The target was a PqqD family protein from a Methanophagales archaeon.

Target sequence: MAEVINKKGELAKNQDGTVVLVNEKEQAFQADEPIIAIWQMCDGTRTKEDISTIVIEQTSMTTEDAEKLVSDIIGKLKEVELVT

Starting nanobody binder (numbered sequentially, not by an antibody scheme): QVQLVESGGGLVQAGGSLRLSCAASGFTSLPAYVHWYRQAPGKEREWVAAIGVLLGTTHYADSVKGRFTISRDNAKNTVYLQMNSLKPEDTAVYYCNVRAYDANLRRYSYWGQGTQVTVSS

This is the structural model for those sequences.
């Protein structure tokens, strides 16, 4: 079984209205809409492949583009400890 | 060719309801969020509501919370804005807006041409 992905941290707004994801080390990262959307899907029930399948189903991205988008976003989230 | 088509606008009495639609055509790749904005004469365009394409998460501006409901029909690739308890202050051109991203996270922004909503007292 492929490994499910668990989000860590919290979604917050700065006083200037920018949206940030805050990891467990209290480091804040600005995040665009797709990063936040993918992060929210990492709820411990979905693998990277499950997330890619949903993106393909809910959009008309090709499999190649969807897999690249999801992989790149998950990789960024791992680098900053916003997912496990 | 990418197109967003709003419909459902019109003239309605205060206290009434309208349902706006935003239908996508010419493309089928819309990850992230679909937004509604509005612009009243002489005012800046203001954000109204958004719905997430992947999970259906909804967000509302304070001025419409409790009166407007955004929803999505995934099968029809259409987003709706149900507007209840309409006030003359809701009079505006309503626009749908989509921000989509390609596999390299390059942002594309698409706007509809708008649909007029006029609320009479």
């Amino acid at each position: 079984m492929a490994e499910v992905i668990n989000k860590k941290g919290e979604l917050a707004k700065n006083q200037d209205g920018t949206v940030v994801l805050v990891n467990e080390k209290e480091q804040a990262f600005q995040a665009d809409e797709p990063i936040i959307a993918i992060w929210q899907m990492c709820d411990g029930t979905r693998t990277k492949e499950d997330i890619s399948t949903i993106v393909i189903e809910q959009t008309s991205m090709t499999t190649e583009d969807a897999e690249k988008l999801v992989s790149d976003i998950i990789g960024k989230l791992k680098e900053v400890e916003l997912v496990t | 060719q990418v197109q967003l088509v709003e419909s459902g606008g019109g003239l309605v009495q205060a206290g009434g309801s309208l349902r706006l639609s935003c239908a996508a055509s010419g493309f089928t790749s819309l990850p992230a969020y679909v937004h509604w904005y509005r612009q009243a004469p002489g005012k800046e365009r203001e954000w109204v509501a958004a719905i997430g394409v992947l999970l259906g998460t909804t967000h509302y501006a304070d001025s419409v919370k409790g009166r407007f409901t955004i929803s999505r029909d995934n099968a029809k690739n259409t987003v709706y804005l149900q507007m209840n308890s309409l006030k003359p202050e809701d009079t505006a051109v309503y626009y749908c807006n989509v921000r989509a991203y390609d596999a390299n996270l390059r942002r594309y922004s698409y706007w509809g041409q708008g649909t007029q909503v006029t609320v009479s007292s």

Every structure and binding outcome here was predicted by computer, not measured.

## Mutant 1: Tyr33→Gly

The binder's Tyr33, in CDR1, rested against the target's Glu33 and hydrogen-bonded to its Gln40. Replacing it with glycine made predicted binding weaker than for the starting design, which stayed the best so far. The model could not place the mutant reliably. Glycine has no side chain to pack with and makes the backbone more flexible, and either could explain the loss.

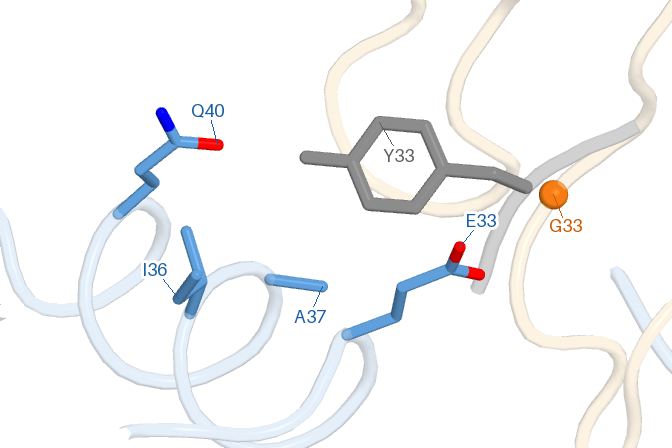
Tyr33→Gly laid onto the earlier pose, with the old side chain in gray, the new residue in orange and the target's Glu33, Ile36, Ala37 and Gln40 in blue. Only one of the repeated predictions is pictured each time, with dashes for its possible hydrogen bonds; only those that persist from model to model count as bonds in the text.

## Mutant 2: Leu54→Val and Leu105→Glu

The binder's Leu54, in CDR2, lay against the target's Met41, Val55 and Gln58, while Leu105, in CDR3, met the target's Leu69, Ile73 and Lys76. Shortening the first and charging the second was predicted to be very damaging, and both edits were dropped. No dependable pose emerged. Valine may have fallen short of its partners, or glutamate may have been costly to bury against nonpolar side chains.

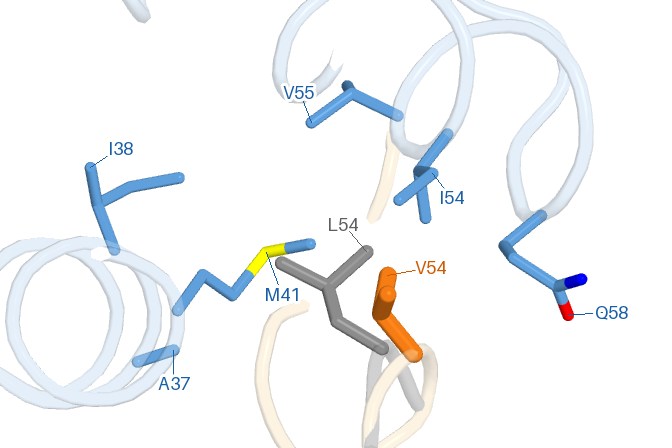
Leu54→Val laid onto the earlier pose, with target residues including Met41, Val55 and Gln58.

## Mutant 3: Asn104→Tyr and Leu105→Asp

In CDR3, Asn104 only grazed the target's Lys68, and Leu105 covered the target's Leu69, Ile73 and Lys76. This mutant underperformed badly in silico and was set aside, its position on the target uncertain. An acid at 105 had again accompanied a steep loss, suggesting that the nearby lysine could not compensate for lost hydrophobic packing. The tyrosine could also have contributed.

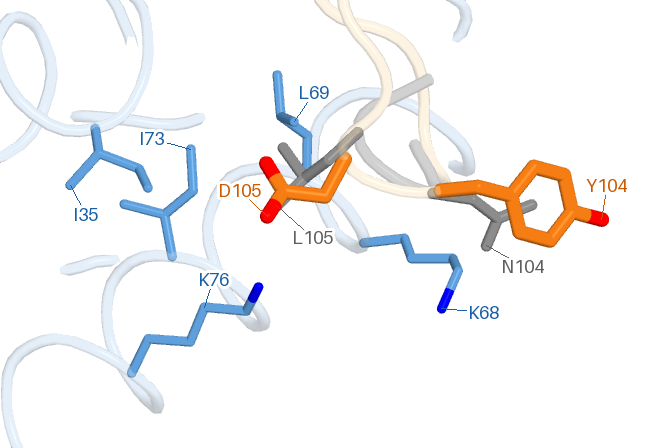
Asn104→Tyr and Leu105→Asp laid onto the earlier pose, near the target's Lys68, Leu69, Ile73 and Lys76.

## Mutant 4: Ala103→Tyr

The binder's Ala103, also in CDR3, sat against the target's Asp65. With tyrosine there, the nanobody was far less likely to bind, by the model, so alanine stayed. There were no trustworthy new contacts to inspect, but a spot that suited a methyl group may have had no room for an aromatic ring.

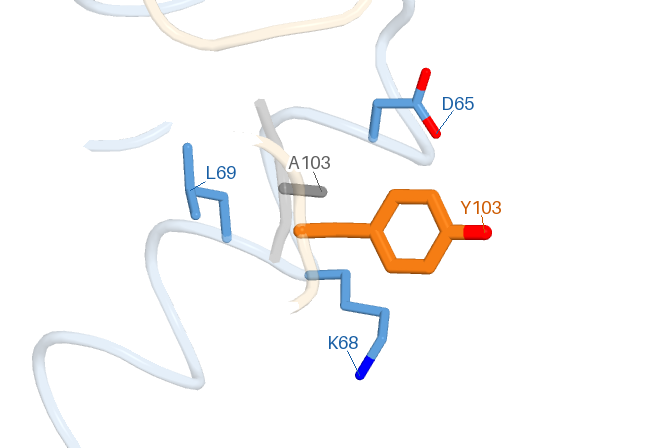
Ala103→Tyr beside the target's Asp65, Lys68 and Leu69.

## Mutant 5: Tyr33→Ile

This edit put isoleucine in place of the tyrosine that touched the target's Glu33 and hydrogen-bonded to its Gln40. The mutant outperformed the starting design in silico and became the best design so far.

Ile33 still leaned on the target's Glu33 but made no bond to Gln40. The binder's Leu54 and Leu55 both gained contact with the target's Ala37, although Leu54 left Gln58. The binder also lost His35's hydrogen bond and Arg99's salt bridge to the target's Glu33. Taken with the glycine result, this suggested that position 33 needed some bulk but not the hydroxyl. A more compact side chain may have let CDR2 settle against the target helix.

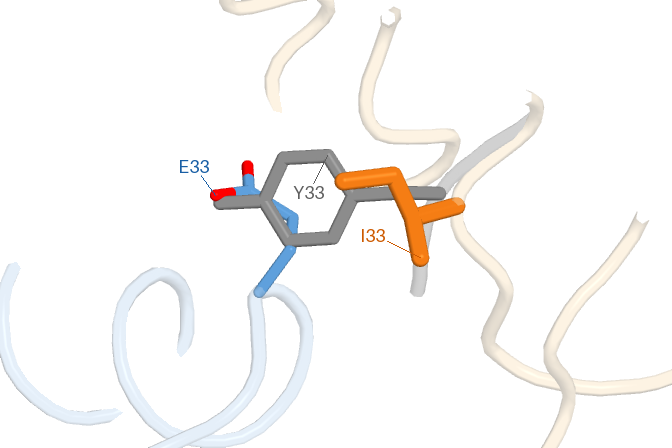
Tyr33→Ile at the target's Glu33, with the old binder laid onto the new pose.

## Mutant 6: Ala103→Gly

On the Ile33 background, this edit removed the methyl group with which Ala103 met the target's Asp65. The predicted effect was strongly negative, and the edit was discarded. The model found no convincing placement. Since both larger and smaller residues had fared poorly, alanine probably offered a close fit while restraining the loop more than glycine could.

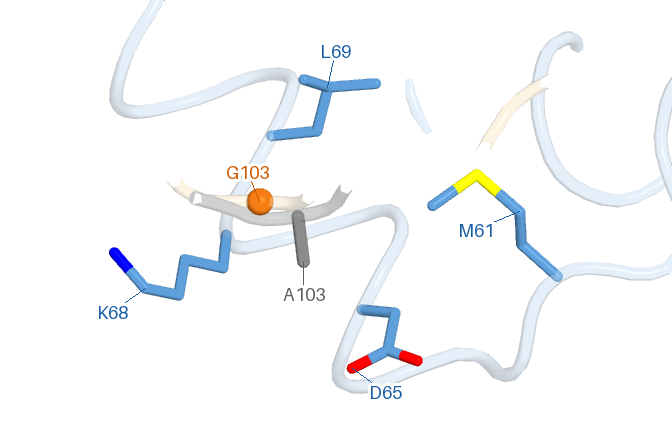
Ala103→Gly near the target's Met61, Asp65, Lys68 and Leu69.

## Mutant 7: Leu55→Ile and Asn104→Phe

In the best design so far, Leu55 of CDR2 contacted the target's Ala37 and Met41, and Asn104 hydrogen-bonded to the target's Lys68. Predicted binding was much weaker with the two edits, and neither was kept. The pose was unresolved. Phenylalanine cannot form asparagine's hydrogen bond, and isoleucine branches closer to the backbone than leucine, so either lost polarity or altered shape could have been responsible.

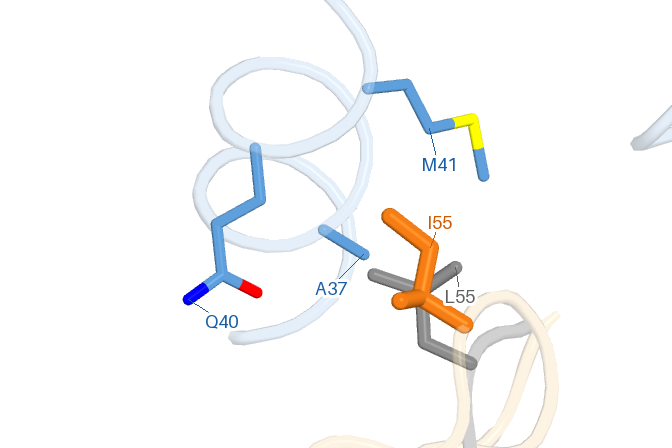
Leu55→Ile beside the target's Ala37, Gln40 and Met41.

## Mutant 8: Leu55→Arg and Asp102→Arg

Arginine replaced both Leu55, which lay on the target's Ala37 and Met41, and CDR3's Asp102, which just brushed the target's Leu69. By the model, this mutant was much less likely to bind, and it was not carried forward. It had no reliable pose. A long, charged side chain may have fitted leucine's nonpolar site poorly, though reversing the charge at 102 could also have disturbed CDR3.

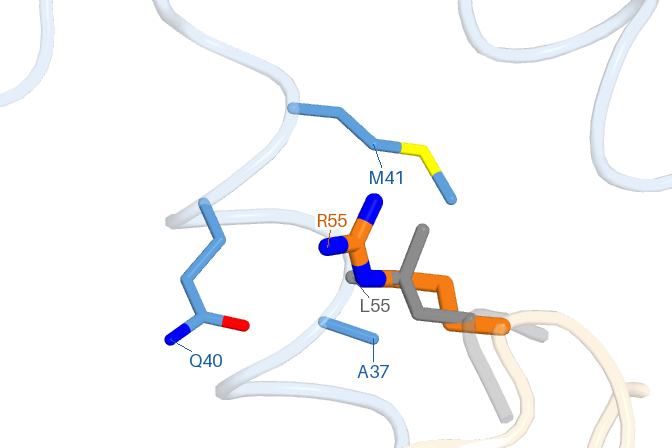
Leu55→Arg laid onto the earlier pose, near the target's Ala37, Gln40 and Met41.

## Mutant 9: Ala32→Ile and Tyr101→Ile

By this stage the binder's Ala32, in CDR1, had no consistent contact with the target. Tyr101, in CDR3, hydrogen-bonded to the target's Asp32 and rested on both Asp32 and Pro34. The pair of isoleucines was predicted to be highly advantageous, and this mutant took over as the best design so far.

The binder shifted on the target. Ile32 reached the target's Glu33, Pro34 and Ala37, while Ile101 lay against its Pro34 and Leu69. In CDR1, Phe27 and Ser29 gained backbone hydrogen bonds to the target's Ser60 and Thr59, respectively, and Leu30 met its Val55. The binder's Pro31 lost the target's Thr59 and Met61, and Leu54 lost its Ala37. Better nonpolar packing around the target's Pro34 plausibly drove the gain, but this mutant could not show which edit mattered.

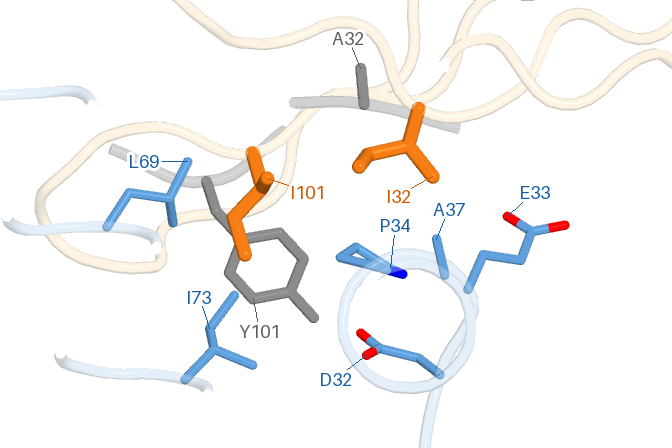
Ala32→Ile and Tyr101→Ile among the target's Asp32, Glu33, Pro34, Ala37, Leu69 and Ile73.

## Mutant 10: His35→Arg and Asp102→Ile

The binder's His35, in CDR1, was once more hydrogen-bonded to the target's Glu33, and Asp102 lightly touched the target's Met61 and Leu69. The mutant underperformed by a wide margin in silico, so both edits were dropped. The model could not settle on a pose. Arginine can pair with glutamate but may have been too long here, or Asp102 may have helped shape its loop.

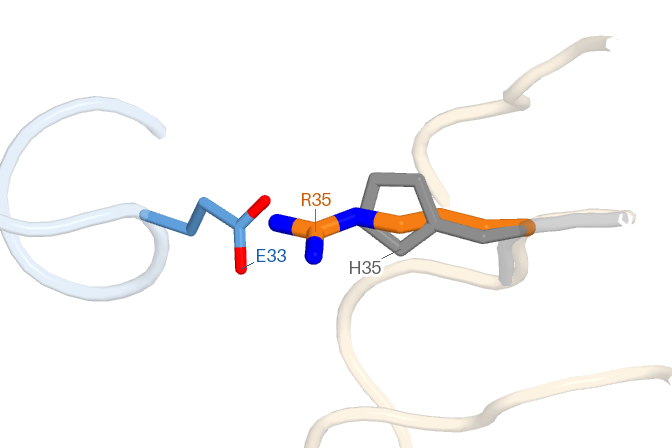
His35→Arg laid onto the earlier pose, beside the target's Glu33.

## Mutant 11: Phe27→Lys and Leu54→Phe

The binder's Phe27 made a backbone hydrogen bond to the target's Ser60, and Leu54 nestled against the target's Met41, Val55 and Gln58. Together the edits had a sharply negative predicted effect and were rejected. The complex was too uncertain to give contacts. A rigid ring at 54 may have crowded the site, or losing Phe27 may have unsettled CDR1.

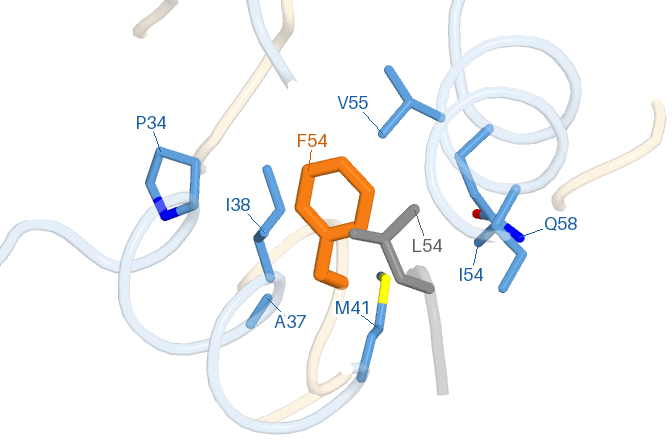
Leu54→Phe among target residues including Ala37, Ile38, Met41, Val55 and Gln58.

## Mutant 12: Leu30→Val

Leu30, in CDR1, touched the target's Val55, Gln58, Thr59 and Leu69. Trimming it to valine left predicted binding far weaker, and leucine was retained. No credible pose remained. Valine is also hydrophobic, so the likely problem was its shorter reach or its branching next to the backbone.

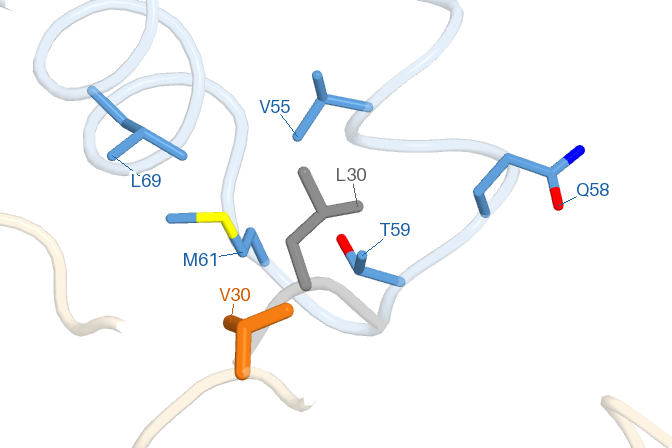
Leu30→Val near the target's Val55, Gln58, Thr59, Met61 and Leu69.

## Mutant 13: Ile101→Thr

The binder's Ile101 spanned the target's Pro34 and Leu69. Threonine in its place was predicted to be severely damaging and was not adopted. The mutant could not be placed with confidence. Threonine keeps isoleucine's branching but is smaller and polar, suggesting that this site depended on nonpolar bulk.

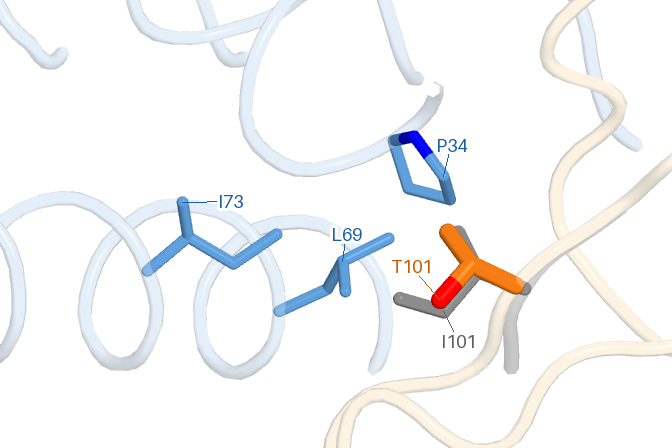
Ile101→Thr laid onto the earlier pose, near the target's Pro34, Leu69 and Ile73.

## Mutant 14: Thr28→Ala and Ile32→Ala

In CDR1, Thr28 skimmed the target's Thr59, Ser60 and Met61, while Ile32 pressed on the target's Glu33, Pro34 and Ala37. With alanine at both positions, the nanobody was more likely to bind, by the model, and it became the best design so far.

Ala28 made only glancing contact with the target's Ser60, as did Ala32 with its Glu33 and Pro34. The binder's Ser29 now rested on the target's Thr59 and hydrogen-bonded to its Ser60, including a backbone-to-backbone bond. The earlier bonds from Phe27 to Ser60 and from Ser29 to Thr59 disappeared, along with Leu30's contact with the target's Val55. Smaller side chains may have let CDR1 lie better against the target loop, though neither edit was tested alone. Ile32 was evidently dispensable here, which pointed toward Ile101 as the lasting contribution of mutant 9.

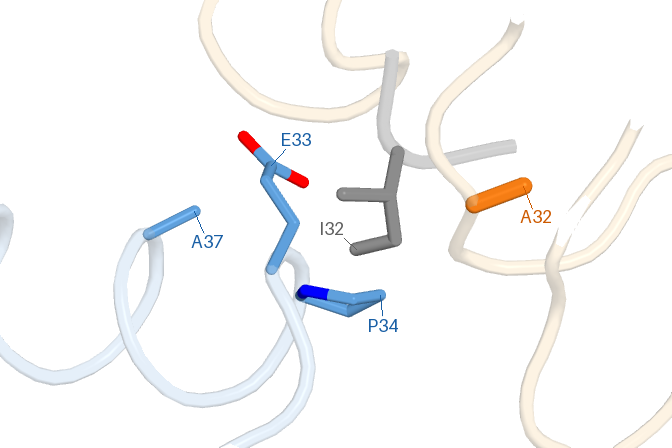
Ile32→Ala beside the target's Glu33, Pro34 and Ala37.

## Mutant 15: Leu54→Asn

The binder's Leu54 now sat among the target's Pro34, Ala37, Ile38, Met41 and Val55. With asparagine there, the mutant greatly underperformed in silico, and leucine stayed. The model offered no firm pose. Asparagine is roughly leucine-shaped, but its amide would find few hydrogen-bond partners in this nonpolar pocket. Together with the paired valine and phenylalanine edits, this suggested that both hydrophobicity and fit mattered.

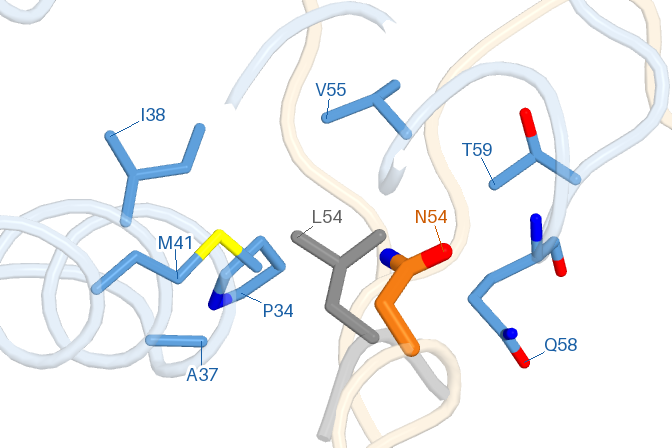
Leu54→Asn laid onto the earlier pose, among target residues including Pro34, Ala37, Ile38, Met41 and Val55.

## Mutant 16: Pro31→Phe and Val53→Thr

Pro31, in CDR1, was tucked against the target's Pro34, Thr59, Met61 and Leu69, whereas Val53, in CDR2, made only faint contact with the target's Gln58 and Thr59. The predicted effect was heavily negative, and neither edit survived. The binder's placement was again in doubt. Exchanging a compact, loop-stiffening proline for a large ring seemed the likelier cause, but the threonine could not be excluded.

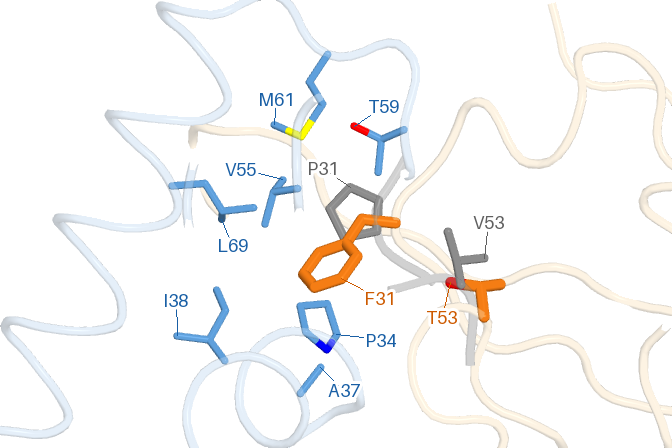
Pro31→Phe and Val53→Thr with target residues including Pro34, Thr59, Met61 and Leu69.

## Mutant 17: Leu105→Trp

The binder's Leu105 still lay on the target's Leu69, Ile73 and Lys76. Tryptophan made predicted binding much weaker, so the edit was dropped.

Trp105 kept the target's Ile73 and Lys76, added Ile35 and Asp72, and lost Leu69. The binder's Ala103 also gained a backbone hydrogen bond to the target's Lys68. These contacts did not readily explain so large a loss. Perhaps the ring fitted less snugly than leucine, despite touching more of the target.

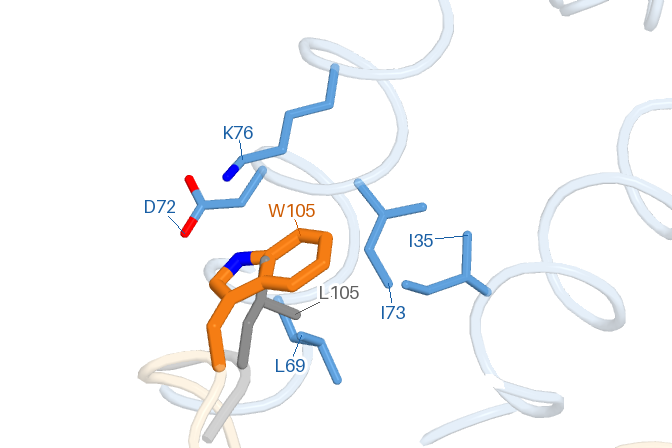
Leu105→Trp among the target's Ile35, Leu69, Asp72, Ile73 and Lys76.

## The resulting design

Mutant 14 was the best design overall, differing from the start by Thr28→Ala, Tyr33→Ile and Tyr101→Ile. Its interface was modelled with confidence, and its predicted binding was far stronger than the starting nanobody's.

Final sequence: QVQLVESGGGLVQAGGSLRLSCAASGFASLPAIVHWYRQAPGKEREWVAAIGVLLGTTHYADSVKGRFTISRDNAKNTVYLQMNSLKPEDTAVYYCNVRAIDANLRRYSYWGQGTQVTVSS

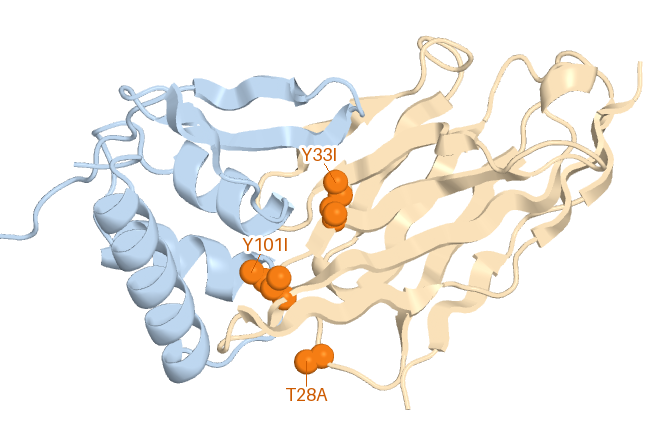
The whole final complex, with the target in pale blue, the binder in pale orange and the side chains that differ from the start as orange spheres.

## What the target wants from a binder

The predictions favored medium-sized aliphatic side chains on the target's nonpolar helical surfaces. The binder's Leu54 filled the pocket formed by the target's Pro34, Ala37, Ile38, Met41 and Val55, with Leu55 alongside on Ala37 and Met41. Leu105 covered the target's Leu69, Ile73 and Lys76. Isoleucine suited binder position 101, against the target's Asp32 and Pro34, and position 33, against its Glu33.

Compact residues were favored at binder positions 31 and 103, with proline meeting the target's Pro34, Thr59, Met61 and Leu69, and alanine meeting its Asp65. Polar contacts completed the interface: the binder's Ser29 bonded to the target's Ser60, framework Asn74 bonded to its Gln58, and Arg107 formed a salt bridge with its Asp32. Those three binder residues were never edited, so their importance was untested.

The clearest things to avoid, by the model, were a polar residue at binder position 54 or 101, glycine at 33 or 103, valine in place of Leu30, and a large ring at 103 or 105. Charges at 55 and 105 also looked unfavorable, though they appeared only in paired edits. Overall, the predictions favored a close nonpolar fit over added bulk, even at the cost of some hydrogen bonds.